# Building a minibinder for a Sel1 repeat protein

The target was a Sel1 repeat family protein from Alphaproteobacteria, possibly one domain of a longer chain, and the binder a 76-residue minibinder. All structures and binding outcomes here came from computation; nothing was measured at the bench.

Target sequence: MSVAAAEMVGSADDLFRLGINFSVGRTGRADLVEAHKWFNLAAQRGSRSAILHREEIASELSAGEIARALRAAREWIATH

Starting binder: SELEKKLKEVARIFAKAFNPDAKNLDEKIEKAVEAAKTPEDMAKRLAALVQEQILNPQQRGWLNPEAQLLRVVRKS

Computed backbone of the complex, before any changes:
């Protein structure tokens, strides 16, 4: 699922799958900052699986990277 | 004291990520550090500070600050 498709549909499962795709690098290199952002947004919509995955990848991120993901999630909510 | 500096830096980074306008953050951080009895206690007190800066209840679950700050202690 693409970012644009997630924005239009927005279900917890759609956002969770987007987080998974970024975490494994489905179309290229993994991007754990993006994965963290999408897992947070999925968790907010009720995805319990996103909570567990977010905590797992957060252990691999620096504080600065986590802060970037948090700010990106806040910005996404503010514009959607 | 290297650990202390790192814990303060991480706590500040997380608090500012949730609340860019946090007031008296450095003072609160110093008080939490001063009160701490062990590095683990320091991490827990600083985590409570970060939680206080999560003003939007919907964001409260976005981070486990205690786990992250304890990770800093354990990697030292």
């Amino acid at each position: 699922m693409s970012v644009a498709a997630a924005e239009m549909v927005g279900s917890a499962d759609d956002l969770f799958r987007l987080g998974i795709n970024f975490s494994v690098g489905r179309t290229g290199r993994a991007d754990l900052v993006e994965a963290h952002k999408w897992f947070n947004l999925a968790a907010q919509r009720g995805s319990r699986s996103a909570i567990l995955h977010r905590e797992e990848i957060a252990s691999e991120l620096s504080a600065g990277e986590i802060a970037r993901a948090l700010r990106a999630a806040r910005e996404w909510i503010a514009t959607h | 004291s290297e650990l202390e500096k790192k814990l303060k830096e991480v706590a500040r980074i997380f608090a500012k990520a949730f609340n860019p306008d946090a007031k008296n953050l450095d003072e609160k951080i110093e008080k939490a550090v001063e009160a701490a009895k062990t590095p683990e206690d320091m991490a827990k007190r600083l985590a409570a500070l970060v939680q206080e800066q999560i003003l939007n209840p919907q964001q409260r679950g976005w981070l486990n600050p205690e786990a992250q700050l304890l990770r800093v202690v354990r990697k030292s």

The site lay on target helices. Small residues (A63, G64, A67, A73) sat among greasy ones (I66, L70, I77), bordered by polar and charged ones (N40, Q44, R54, E55, R71, R74). The starting binder met it with helix 1, a loop around W62, and R71 on helix 4. Each step below was compared with the best design so far, the baseline.

## Helix 1 against the alanine-rich face

The first step was F14W + F18S. Following these mutations, the target was predicted to be bound far worse than by the baseline, which stayed unchanged. In the baseline, F14 packed on the target's A63 and I66, and F18 on its L70. W14 kept its packing and added a side-chain hydrogen bond to the backbone of A63, but S18 had only slight contact with L70 and R74. Losing a large aromatic at 18 probably outweighed the gain at 14, though the pair was not separated.

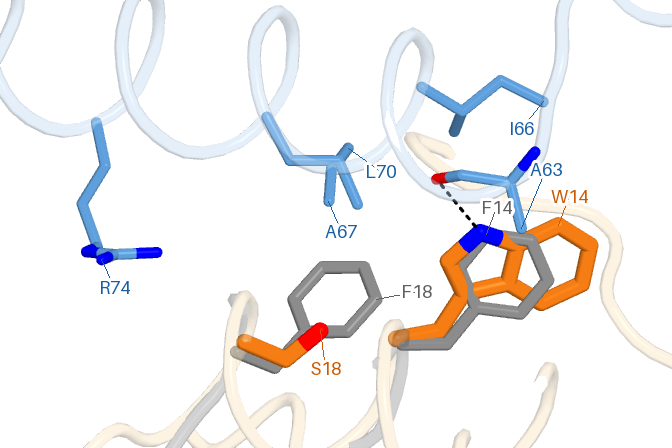
F14W + F18S, with the old side chains in gray, the new ones in orange and target residues A63, I66, A67, L70 and R74 in blue. The close-ups each come from a single predicted structure, whose polar contacts are dashed; the text follows the consensus of the predictions, so the two can differ.

Next came A17G + L63R. The binder with this pair was expected to bind the target far less avidly than the baseline, which was kept. A17 had packed on the target's A67 and L70, while its backbone hydrogen-bonded to R74; L63 lay near I66 and L70. The model found no dependable placement for the variant. Glycine removes a side chain and arginine brings charge towards greasy residues, so either could have contributed.

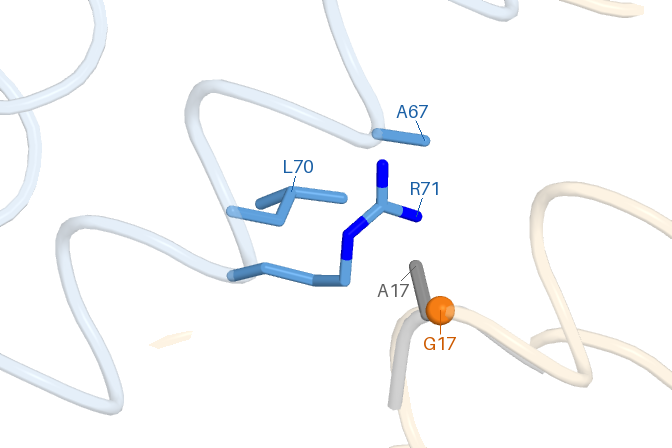
A17G laid onto the earlier design's pose, near target residues A67, L70 and R71.

The third step was I13E + F14H. Predicted effect on affinity: strongly detrimental, so the baseline stood. I13 had packed on the target's A63, and F14 on A63 and I66. With the mutations, no reliable binding arrangement emerged. The likely reason is that both replacements were more polar, and glutamate also charged, where the target offers mostly nonpolar surface.

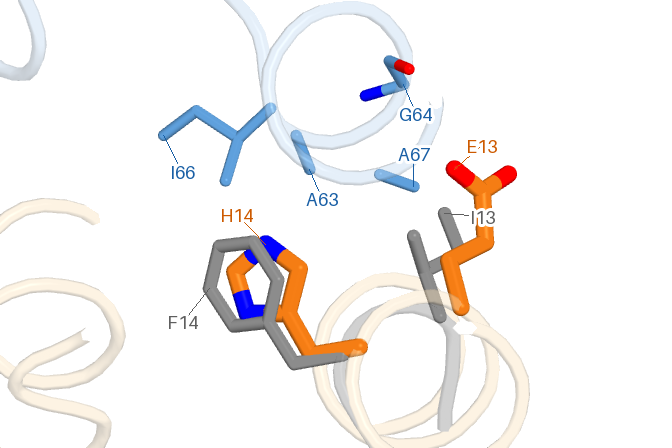
I13E + F14H, near target residues A63, G64, I66 and A67.

V10P + F14Q followed. The binder bearing both was modelled to stick to the target far worse than the baseline, which again carried on. V10 and F14 had both packed on the target's A63, with F14 also reaching I66; the variant's pose was too uncertain to read. Proline tends to disrupt helices, and glutamine is a polar stand-in for an aromatic, so the blame cannot be assigned to one of them.

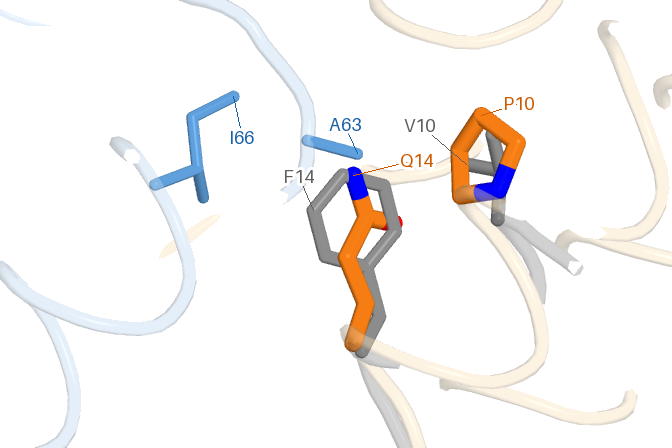
V10P + F14Q, near target residues A63 and I66.

V10S was then tried alone. Following this mutation, the target was predicted to be bound about as well as by the baseline, which was retained. The valine's packing on the target's A63 shrank to a marginal touch, while the side chain of binder K75 gained a hydrogen bond to the backbone of S59. That new bond may have offset the lost packing.

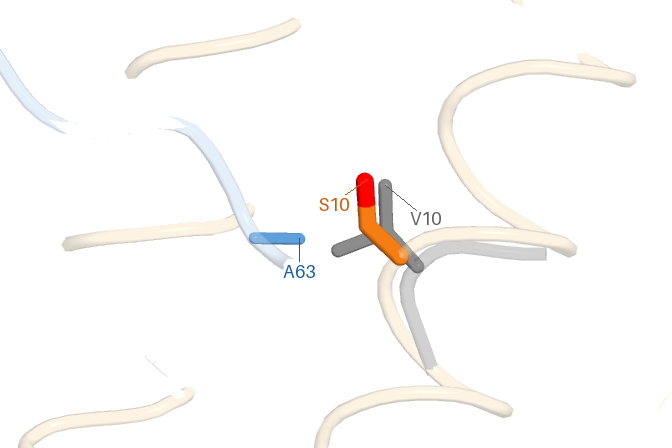
V10S, near target residue A63.

## The loop at 62 and the middle of helix 1

The next step was W62L. The binder with this mutation was expected to bind the target more avidly than the baseline, and it became the new one. W62 had packed on the target's N40, L70, A73, R74 and I77 and hydrogen-bonded to Q44. L62 kept its backbone hydrogen bond to N40 and its packing on N40, A73 and I77. Around it, F18 now packed on R74, the side chain of Q59 hydrogen-bonded to R74, and the backbone of Q58 to Q44, although A17 lost L70. A smaller greasy side chain may have let these neighbours engage.

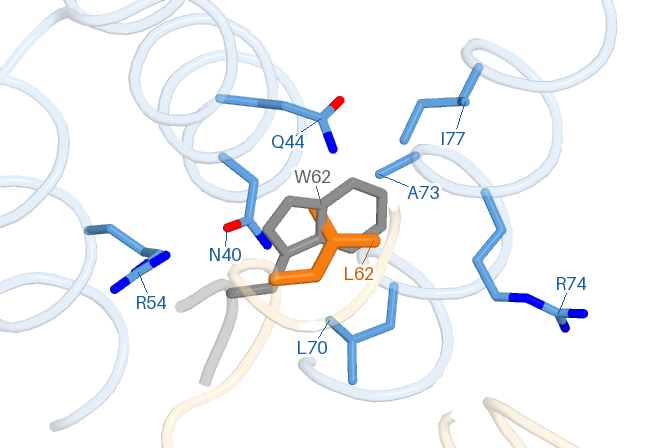
W62L, near target residues N40, Q44, R54, L70, A73, R74 and I77.

On that design, F14Y + A17V was tried. Predicted effect on affinity: beneficial, and the pair was carried forward. Y14 held the target's A63 and I66 and added L70; V17 held A67, added L70 and R71, and kept its backbone hydrogen bond to R74. In exchange, F18 and Q59 lost contacts with R74. The extra nonpolar contact around L70 probably helped, but the two mutations' shares are unknown.

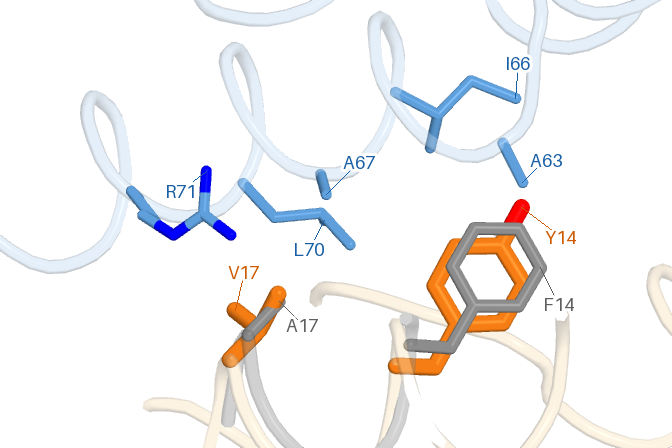
F14Y + A17V, near target residues A63, I66, A67, L70 and R71.

I13V + P20R came next. The binder bearing them was modelled to stick to the target far worse than the baseline, which did not change. I13 had packed on the target's A63, and P20 had lightly brushed R74; the variant settled into no trustworthy pose. Valine is a mild substitute for isoleucine, so the more suspect change is arginine, which would bring a positive charge near the target's own R74.

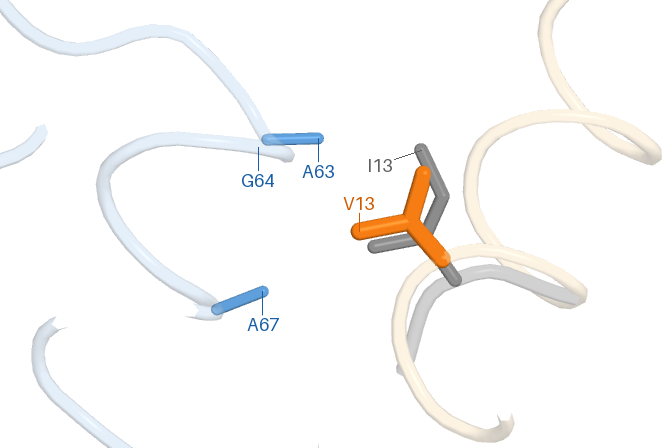
I13V laid onto the earlier design's pose, near target residues A63, G64 and A67.

## The loop edge and helix 4

Q58E + Q68E moved the work to the rim. Following these mutations, the target was predicted to be bound about as well as by the baseline, which stayed in place. E58 kept its backbone hydrogen bond to the target's Q44 but lost packing on I77. Q68 had hydrogen-bonded to E55; E68 instead put a negative charge close to that negative residue. A penalty might have been expected, and the contacts do not show why none appeared.

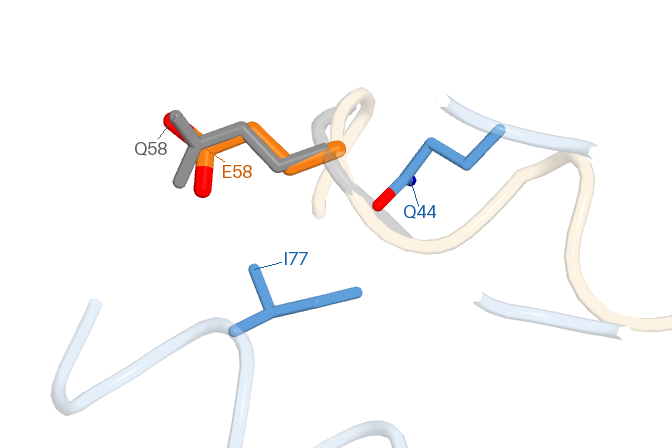
Q58E, near target residues Q44 and I77.

The following step was A15V + Q59L. The binder with both was expected to bind the target more avidly than the baseline, and it took over that role. Residue 15 had no steady target contact before or after. L59 still packed on the target's R74, as Q59 had; the backbone of G61 gained a hydrogen bond to R54, while L62 lost its packing on A73. These modest changes do not clearly explain the gain or say which mutation brought it.

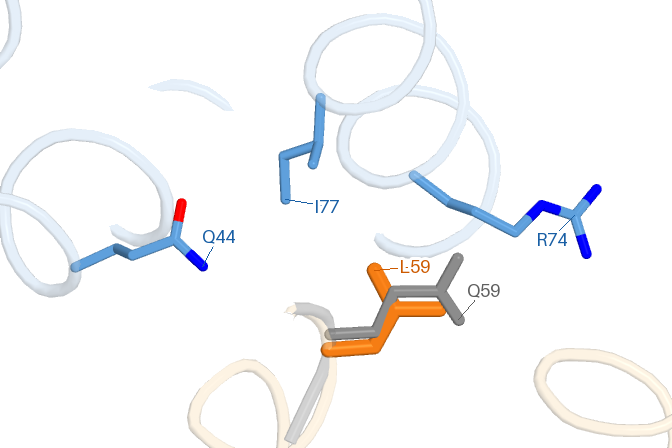
Q59L, near target residues Q44, R74 and I77.

Q68I + K75L was next. Predicted effect on affinity: strongly detrimental, leaving the baseline as it was. Q68 had hydrogen-bonded to the target's E55, and the side chain of K75 to the backbone of S59. No clear pose was recovered. Neither greasy replacement can form a side-chain hydrogen bond, a plausible cost on this polar edge. Since Q68E had also lost the bond to E55 without a predicted penalty, that loss alone is a poor explanation.

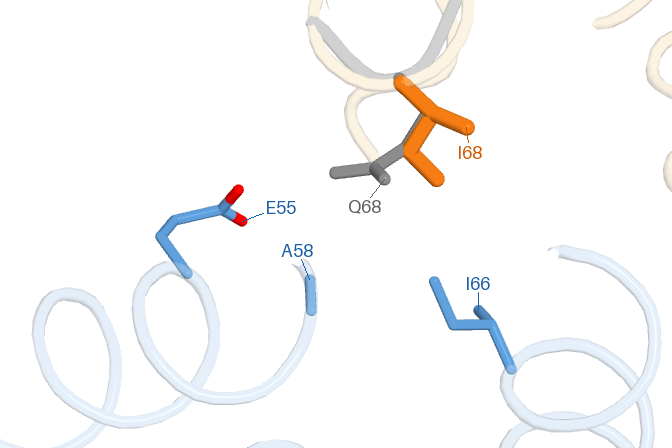
Q68I laid onto the earlier design's pose, near target residues E55, A58 and I66.

## Loop and helix 1 side chains at the core

L62A was tested alone. The binder bearing it was modelled to stick to the target far worse than the baseline, which was kept. L62 had packed on the target's N40 and I77, with a backbone hydrogen bond to N40; for A62 the model gave no convincing pose. Alanine is probably too small to fill leucine's place.

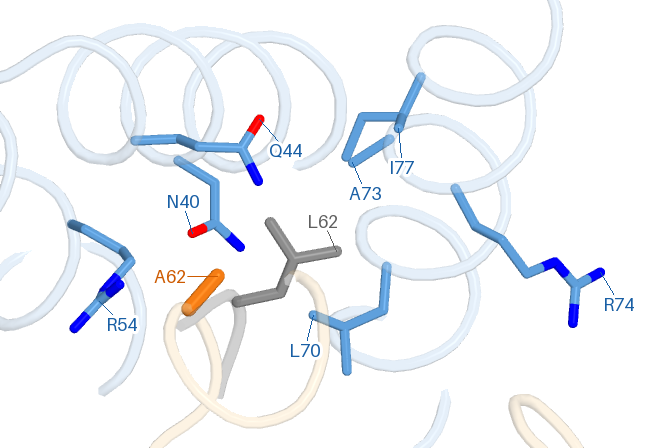
L62A laid onto the earlier design's pose, near target residues N40, Q44, R54, L70, A73, R74 and I77.

V17Q, also alone, came after. Following this mutation, the target was predicted to be bound far worse than by the baseline, which remained. V17 had packed on the target's A67, L70 and R71, but Q17 gave no settled arrangement. A polar side chain facing A67 and L70 is the likely problem.

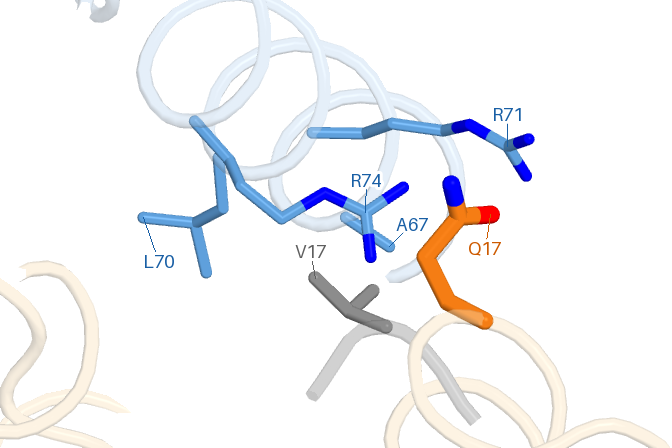
V17Q, near target residues A67, L70, R71 and R74.

L62F returned to the loop. The binder with this mutation was expected to bind the target far less avidly than the baseline, so L62 was retained. Its contacts with the target's N40 and I77 could not be traced confidently in the variant. Phenylalanine is greasy too, so hydrophobicity alone was not enough; its bulkier, flat ring may fit poorly here.

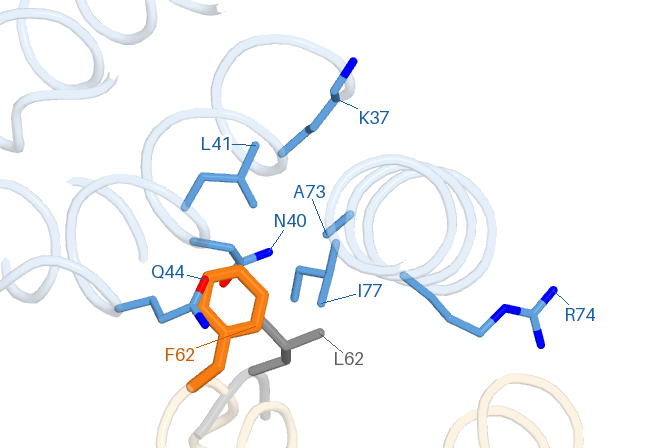
L62F, near target residues K37, N40, L41, Q44, A73, R74 and I77.

F18Y + G61I was the next pair. Predicted effect on affinity: strongly detrimental, with no change of baseline. F18 had packed on the target's L70, and the backbone of G61 had hydrogen-bonded to R54; the variant offered no firm pose. Isoleucine adds bulk where glycine had none, and tyrosine adds a polar group, but the result does not separate them.

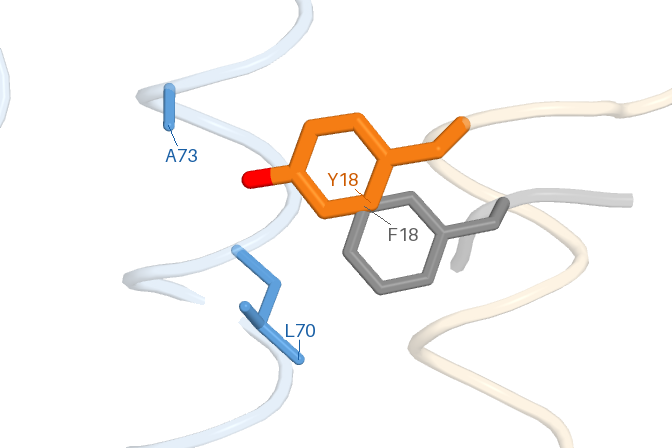
F18Y, near target residues L70 and A73.

Then came Y14I + L62A. The binder bearing the two was modelled to stick to the target far worse than the baseline, which was left standing. Y14 had packed on the target's A63, I66 and L70, and L62 on N40 and I77; neither set could be placed with confidence afterwards. L62A alone had already been predicted to do this much harm, so the step says little about isoleucine at 14.

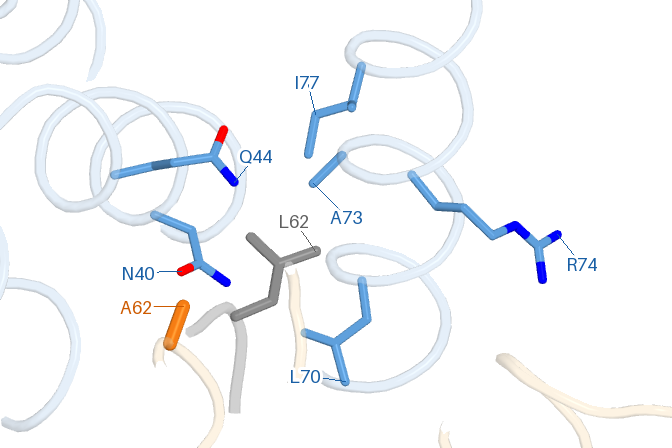
L62A laid onto the earlier design's pose, near target residues N40, Q44, L70, A73, R74 and I77.

## The complete interface

The overall best was the design carrying F14Y, A15V, A17V, Q59L and W62L, predicted to bind far better than the start.

Final binder: SELEKKLKEVARIYVKVFNPDAKNLDEKIEKAVEAAKTPEDMAKRLAALVQEQILNPQLRGLLNPEAQLLRVVRKS

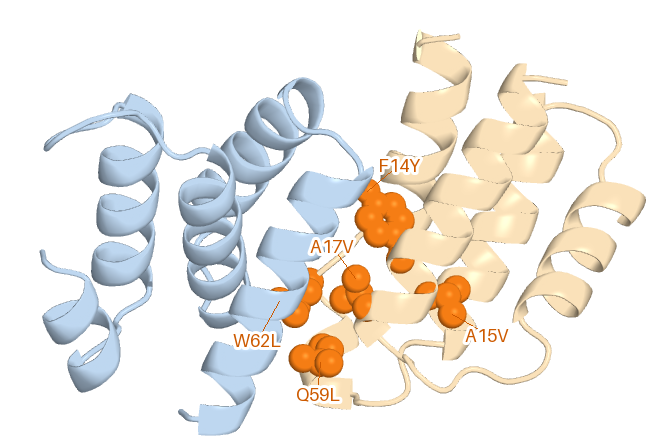
The whole final complex, with the target in pale blue, the binder in pale orange and the side chains that differ from the start as orange spheres.

## What this target wants from a binder

The predictions favor a greasy helix 1 laid along the target's A63, I66, A67 and L70. Position 17 is the clearest case there: valine served well in the best design, and glutamine alone was heavily penalized. At 14, a large aromatic is the safest choice, with tyrosine in the best design, although every change there came with a partner. Keeping I13 and F18 is also sensible, on similarly shared evidence. Position 10 is more forgiving: serine was tolerated, while proline was tried only alongside F14Q.

In the loop, position 62 asks for leucine beside the target's N40 and I77. Tryptophan was predicted to be weaker, and alanine and phenylalanine much weaker, each judged by a single change. Leucine at 59 and glycine at 61 look worth keeping, with less certainty because their mutations were paired.

On helix 4, the final model had R71 in a salt bridge with the target's E55, Q68 hydrogen-bonded to E55, and K75 to the backbone of S59. The predictions favor leaving this edge polar: making 68 and 75 greasy together was costly, though glutamate at 68 passed without penalty. Above all, they advise against polar or charged side chains facing the alanine-and-leucine core, and against treating one greasy residue at 62 as interchangeable with another.